# Replacements in a minibinder against a Lonsdalea CesT family protein

The target was a Tir chaperone protein (CesT) family protein from Lonsdalea.

Target sequence: MTESRLIDVENGAAFIAAMNRQQPTRWLAQSGIELRFQFGELDGWALELSIEPGRQYPGLLRQILSRRYDRDAETEGAHIFLRETNVLTIGWLLRQPAVEYPQVVRELFQLAGVECEALERTD

Starting binder sequence: MRRRRRRRFWRRLKRLLRRMGERDFDAEVIREDDNSVLFRTSDGMLFFAVMRDDEVEFYVIALPQ

All structures and outcomes here were computed, and none was measured in an experiment.

## Round 1: Val56Ile

The starting design served as the first template. Its Val56, in strand 4, shared a backbone hydrogen bond with target Leu82 and was replaced by isoleucine. Predicted binding was about the same, and the template was retained. The hydrogen bond, which needs no side-chain atoms, persisted, and the extra methyl group found no new contact.

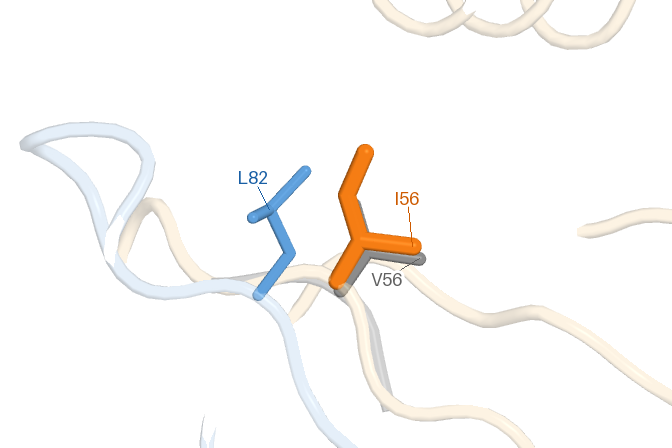
Val56Ile beside target Leu82, with the old side chain gray, the new one orange and the target blue. Dashes in these pictures mark polar contacts in a single prediction; the text goes by what most predictions agree on, which may be fewer bonds.

## Round 2: Glu22Arg and Asp54Leu

Two binder loop residues changed. Glu22 had hydrogen-bonded to the backbone of target Gly59, Leu60 and Leu61, and Asp54 had shared a backbone bond with target Glu84. Computed binding held level, so neither replacement was kept. Arg22 had no lasting contact, while Leu54 kept the backbone bond and also packed against Glu84. Either both mattered little or their effects cancelled.

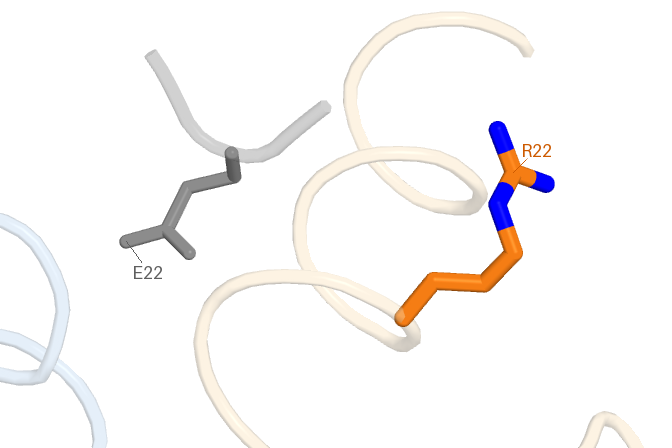
Glu22Arg, with the old binder laid onto the new pose.

## Round 3: Met20Leu and Phe58Ile

Binder Met20, in helix 1, had rested on target Leu82 and Leu88, and Phe58, in strand 4, on target Leu61, Leu65 and Ile80. The pair left predicted binding essentially unchanged and was dropped. Leu20 met target Leu82 and Asn86, and Ile58 met Leu65 and Leu82 while preserving a backbone bond to Ile80. This nonpolar patch apparently accepted more than one hydrophobic shape.

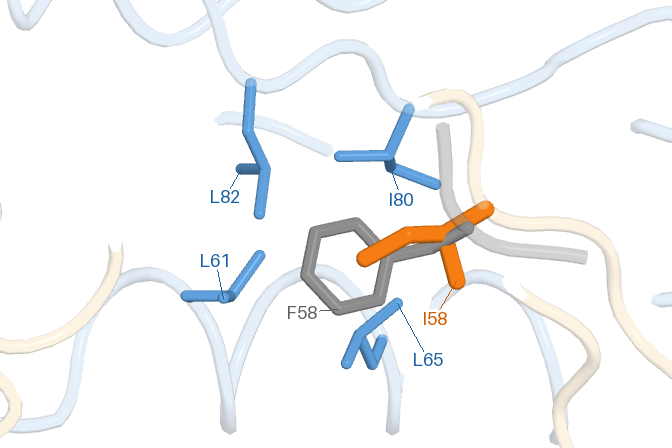
Phe58Ile among target Leu61, Leu65, Ile80 and Leu82.

## Round 4: Glu22Leu

Binder Glu22, hydrogen-bonded to the target backbone from Gly59 to Leu61, became leucine. Little change in affinity was predicted, and the template stood. Leu22 could not form those bonds but lay against target Leu61, so nonpolar contact may have made up for them.

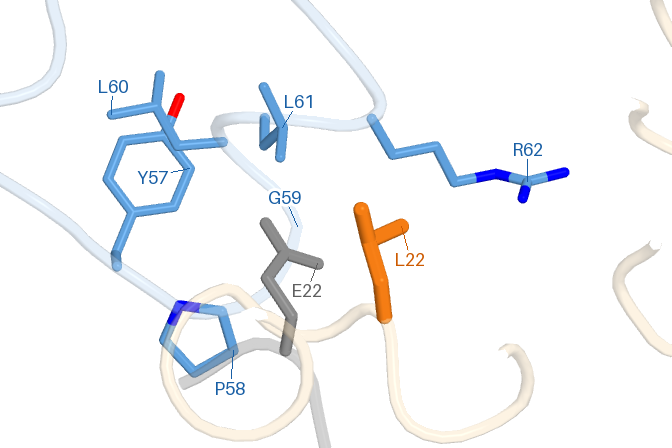
Glu22Leu beside the target stretch from Tyr57 to Arg62.

## Round 5: Arg12Leu and Met45Arg

Arg12, in the binder's helix, had only grazed target Glu84, while Met45, in strand 3, had packed against target Ser66 and Tyr69. Computed binding stayed about where it was, and both replacements were discarded. Leu12 made no stable contact. Arg45 hydrogen-bonded to Ser66, lay on Tyr69 and formed a salt bridge with target Asp70. The cost of stripping water from these polar groups may have offset the new bonds.

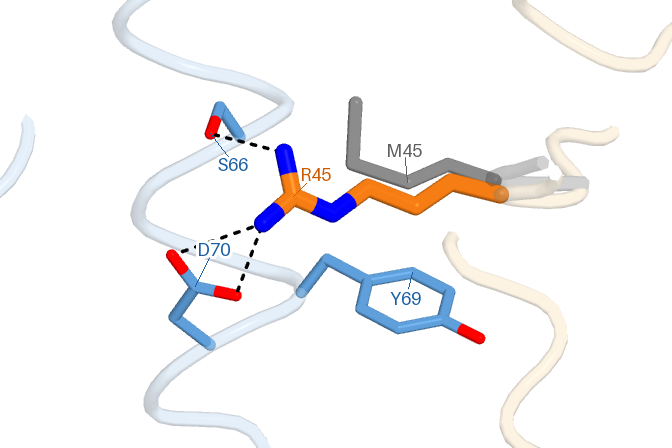
Met45Arg with target Ser66, Tyr69 and Asp70.

## Round 6: Asp26Tyr and Leu63Val

The binder loop residues replaced here, Asp26 and Leu63, had brushed target Arg62 and Tyr69, respectively. Predicted binding was neither stronger nor weaker, so the template remained. Tyr26 found no steady partner. Val63 settled against Tyr69, seemingly too small a change to register in this pair.

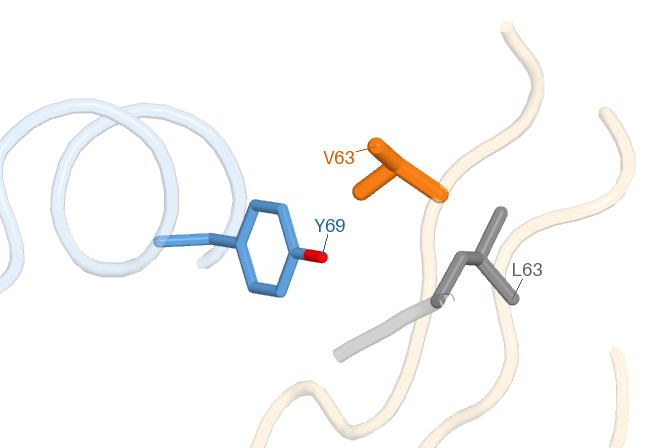
Leu63Val near target Tyr69, with the old binder laid onto the new pose.

## Round 7: Glu22Leu and Val56Ile

Two earlier replacements were combined, at binder Glu22, bonded to the backbone of target Gly59 to Leu61, and Val56, paired with target Leu82. Expected affinity was much the same, and the pair was set aside. Leu22 again touched Leu61 and Ile56 held the backbone bond, with no sign that they reinforced each other.

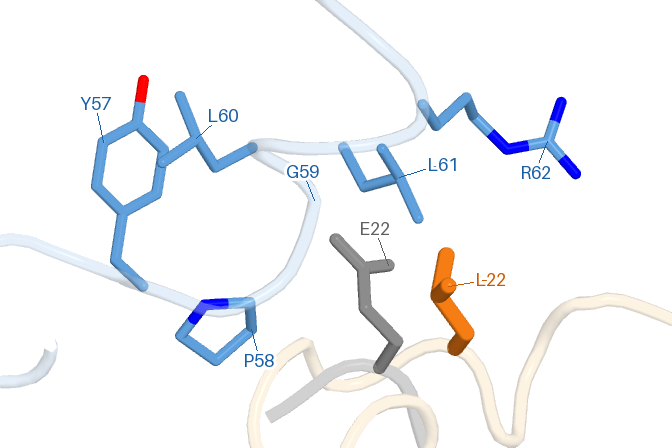
Glu22Leu alongside target residues Tyr57 through Arg62.

## Round 8: Phe58Lys and Leu63Ala

Binder Phe58 had sat against target Leu61, Leu65 and Ile80, whereas Leu63 had scarcely reached target Tyr69. With lysine and alanine in their places, predicted binding was far weaker, and the variant was rejected. The binder could not be placed reliably, so its contacts were unknown. Forcing a charge into a hydrophobic patch was the likeliest cause, although Phe58Lys was not tested alone.

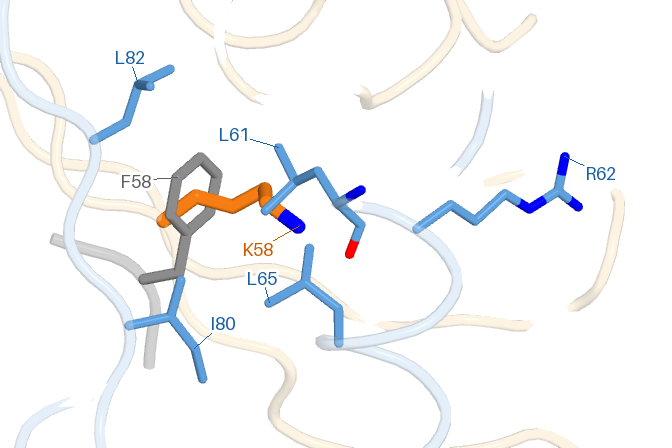
Phe58Lys laid onto the template's pose, with target Leu61, Arg62, Leu65, Ile80 and Leu82.

## Round 9: Asp26Gln and Leu46Tyr

Binder Asp26 had marginal contact with target Arg62, as did Leu46, in strand 3, with target Tyr69. Replacing them hardly moved computed binding, and the template was unchanged. Neither new side chain engaged the target consistently, suggesting that both positions were peripheral.

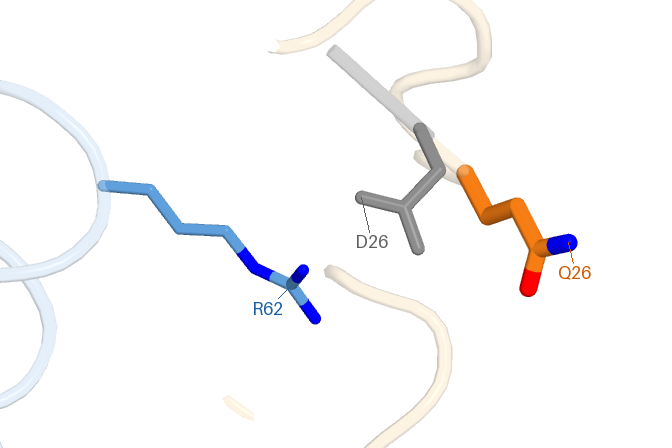
Asp26Gln near target Arg62.

## Round 10: Arg12Met and Arg19Lys

Both of these binder helix arginines had skimmed target Glu84, and Arg19 also Asn86. The replacements were predicted to leave binding about level and were not adopted. Met12 had no persistent contact and Lys19 only brushed Asn86, so there was probably little to lose or gain.

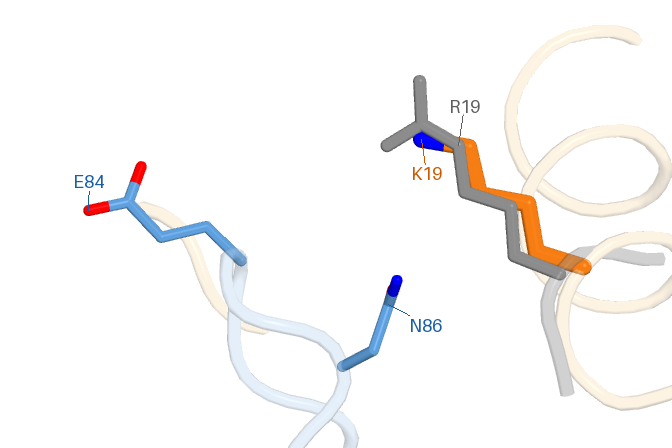
Arg19Lys with target Glu84 and Asn86.

## Round 11: Ala62Ser

Serine replaced binder Ala62, a strand 4 residue just within reach of target Asp72. Predicted affinity remained similar, and alanine stayed. The new hydroxyl hydrogen-bonded to Asp72, perhaps merely exchanging one bond with water for another with protein.

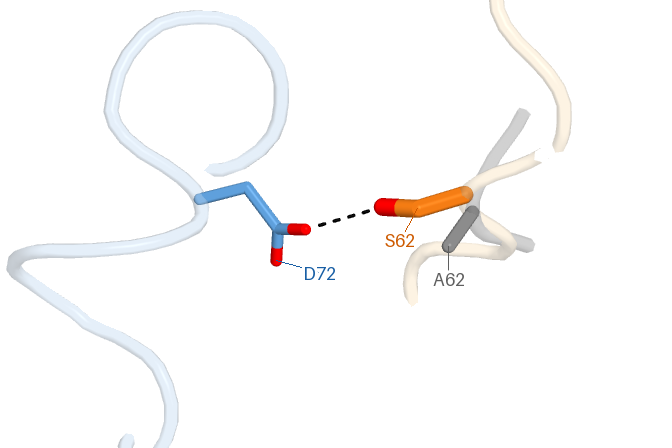
Ala62Ser beside target Asp72.

## Round 12: Glu55Arg

Binder Glu55, in strand 4, had packed against target Phe81 and Arg83 and formed a salt bridge with the latter. Reversing its charge was predicted to strengthen binding, and Arg55 entered the template. It lay against the same two residues but now put a positive charge near Arg83, so the contacts did not explain the gain. Arginine can stack favorably on aromatic rings, which made a better fit to Phe81 one possibility.

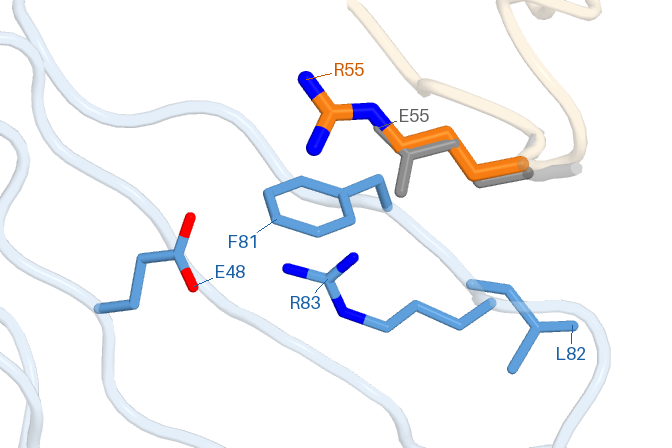
Glu55Arg with target Glu48, Phe81, Leu82 and Arg83.

## Round 13: Met45Phe and Val56Ile

Binder Met45 had contacted target Ser66 and Tyr69, and Val56 the backbone of target Leu82. Computed binding went up, and both replacements were carried forward. Ile56 kept the backbone bond. Phe45 packed against target Arg62, which also gained contact with binder Phe47 and a salt bridge with binder Asp43. Since Val56Ile had been neutral earlier, this regrouping around Arg62 was a plausible cause, but Met45Phe was never isolated.

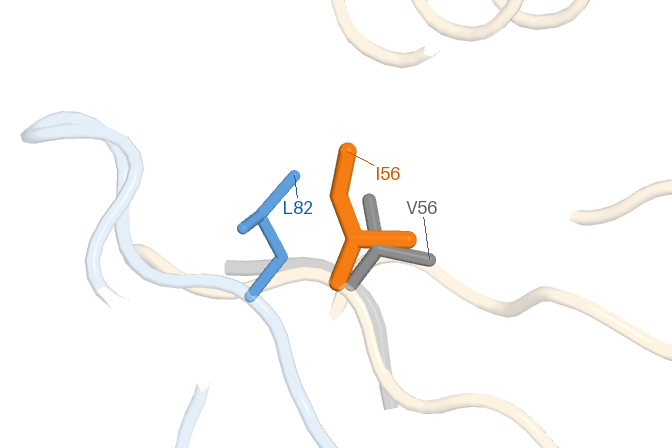
Val56Ile next to target Leu82.

## Round 14: Glu22Leu

Leucine was tried again at binder Glu22, which in this template hydrogen-bonded to the backbone of target Gly59 and Leu61. Predicted binding was weaker, so glutamate stayed. Leu22 only grazed target Arg62, and binder Met20 and Phe25 lost their packing on target Leu82 and Arg62, respectively. Unlike in rounds 4 and 7, leucine did not settle on Leu61, which may have left the lost bonds uncompensated.

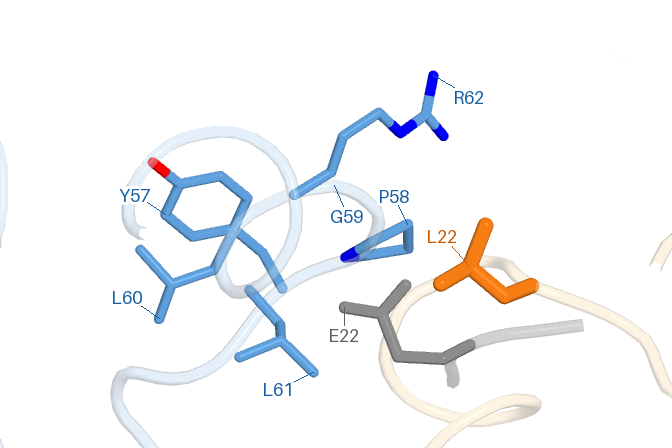
Glu22Leu with the target segment from Tyr57 to Arg62.

## Round 15: Val60Pro and Leu63Val

Binder Val60, in strand 4, had leaned on target Leu65 and Tyr69, and Leu63 by now on target Ser66 and Tyr69. Together the replacements were expected to enhance affinity, and both joined the template. Pro60 kept valine's partners and added target Arg68, while Val63 touched only Tyr69. Proline may have fitted the target helix more closely or stiffened the strand, though the two effects could not be separated.

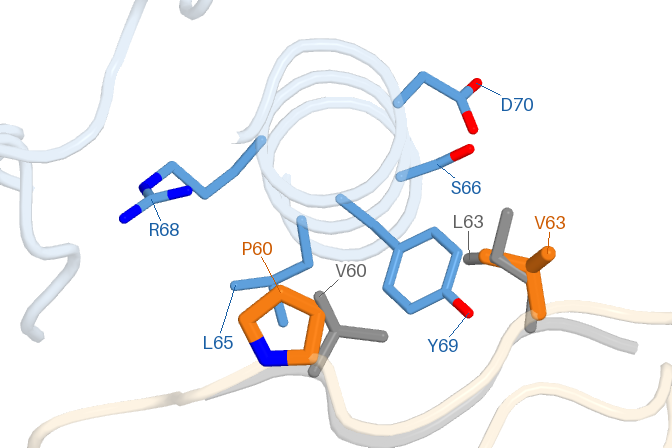
Val60Pro and Leu63Val with target Leu65, Ser66, Arg68, Tyr69 and Asp70.

## Round 16: Arg55Gly and Glu57Lys

Binder Arg55 and Glu57, on one face of strand 4, had both rested on target Phe81. Computed binding went down when they were replaced, and the template was kept. Gly55 made only glancing contacts, while Lys57 packed against target His79 and Phe81. Binder Arg52 and Asp54 also reached Phe81. Losing the arginine side chain and loosening the strand with glycine could explain the decline, but Lys57 may have contributed.

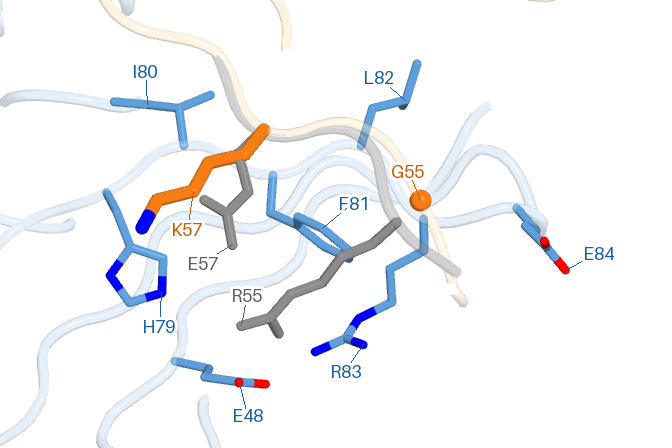
Arg55Gly and Glu57Lys with target Glu48 and His79 through Glu84.

## Round 17: Met20Leu

Binder Met20, then packed against target Leu82, became leucine. This made no appreciable difference to predicted binding, and methionine remained. Leu20 touched the same residue, suggesting that either hydrophobic side chain sufficed.

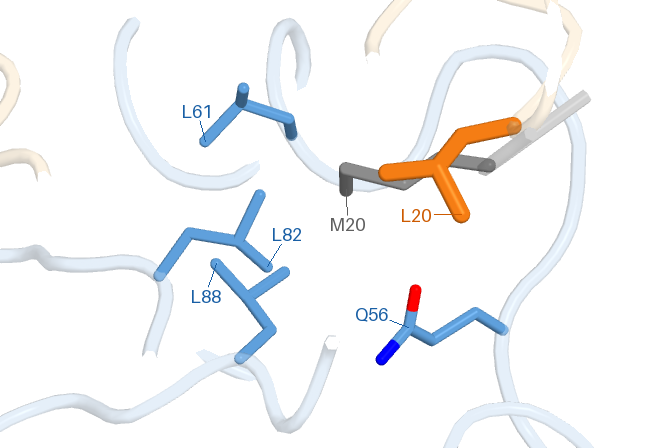
Met20Leu among target Gln56, Leu61, Leu82 and Leu88.

## Round 18: Phe25Leu and Ile56Leu

Phe25, in a binder loop, had lain against target Arg62, and Ile56 had bonded to the backbone of target Leu82. Computed binding was roughly unchanged, and neither leucine was retained. Leu25 largely withdrew from Arg62, while Leu56 kept its bond and, along with binder Phe58, gained packing on Leu82. A small loss and a small gain may have balanced.

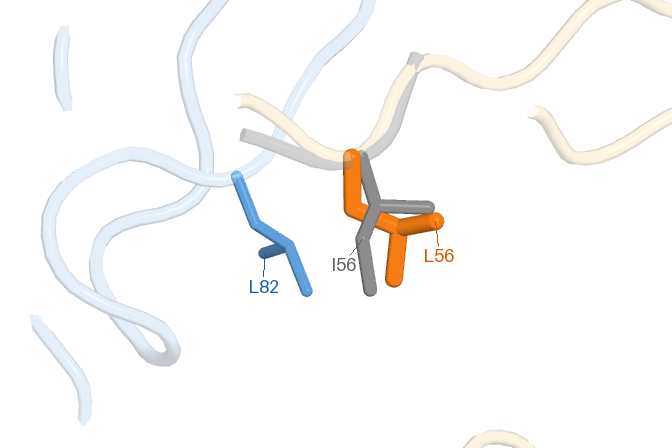
Ile56Leu beside target Leu82.

## Round 19: Phe25Leu and Phe47Leu

Binder Phe25 and Phe47 had both contacted target Arg62, and Phe47, in strand 3, also target Leu65. With leucine at both positions, predicted binding was stronger, and the pair was adopted. Leu25 only brushed Arg62, Leu47 stayed on Leu65, and binder Met20 regained target Leu88, although Pro60 lost target Arg68. Smaller side chains may have eased crowding near Arg62, but the contacts gave no clear explanation and neither replacement was tested alone.

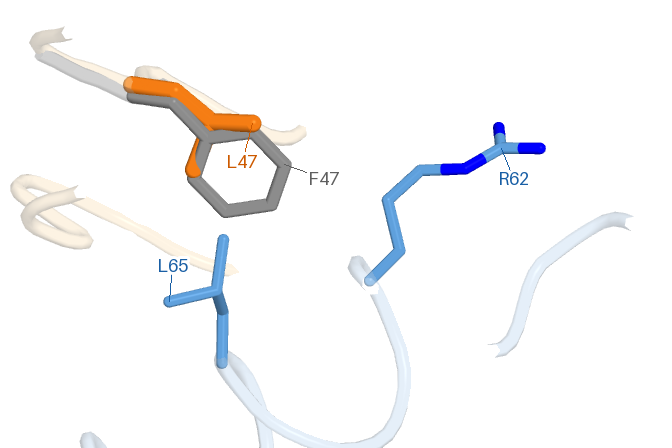
Phe47Leu with target Arg62 and Leu65.

## The resulting design and what the target favored

The best design carried Phe25Leu, Met45Phe, Phe47Leu, Glu55Arg, Val56Ile, Val60Pro and Leu63Val. Its predicted binding was far stronger than that of the start, and its interface was modelled with confidence.

Final sequence: MRRRRRRRFWRRLKRLLRRMGERDLDAEVIREDDNSVLFRTSDGFLLFAVMRDDRIEFYPIAVPQ

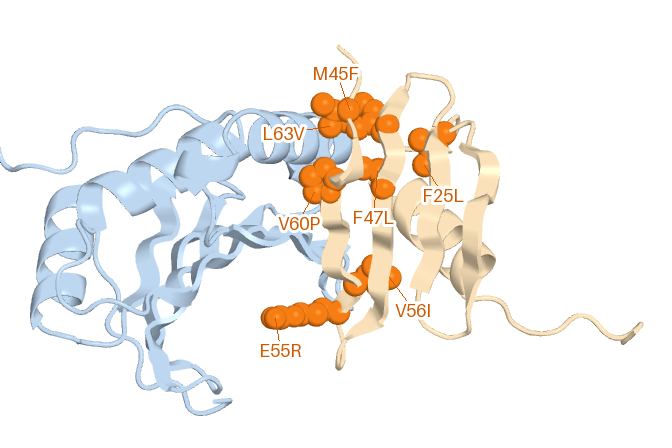
The final complex, with the target pale blue, the binder pale orange and side chains that differ from the start as orange spheres.

The predictions favored a binder strand paired with the target's, through backbone bonds from binder positions 56 and 58 to target Leu82 and Ile80. Position 56 accepted valine, isoleucine or leucine. Position 58 suited a hydrophobic side chain, with phenylalanine covering target Leu61 and Leu65. At position 55, over target Phe81, arginine was preferred to glutamate despite the like charge nearby.

Along the target helix, the favored combination was nonpolar: binder Phe45 on target Arg62 and Ser66, Leu47 on Leu65, Pro60 on Leu65 and Tyr69, and Val63 on Tyr69. Methionine or leucine at binder position 20 covered target Leu82. Acidic binder residues Glu22 and Asp43 formed salt bridges with target Arg62, and Glu22 also held the backbone of target Gly59.

The predictions argued against leucine at binder position 22 in the later template and, with the caveat that each came in a pair, against lysine at 58 and glycine at 55. New polar bonds to target Asp70 or Asp72 brought no evident gain in predicted binding.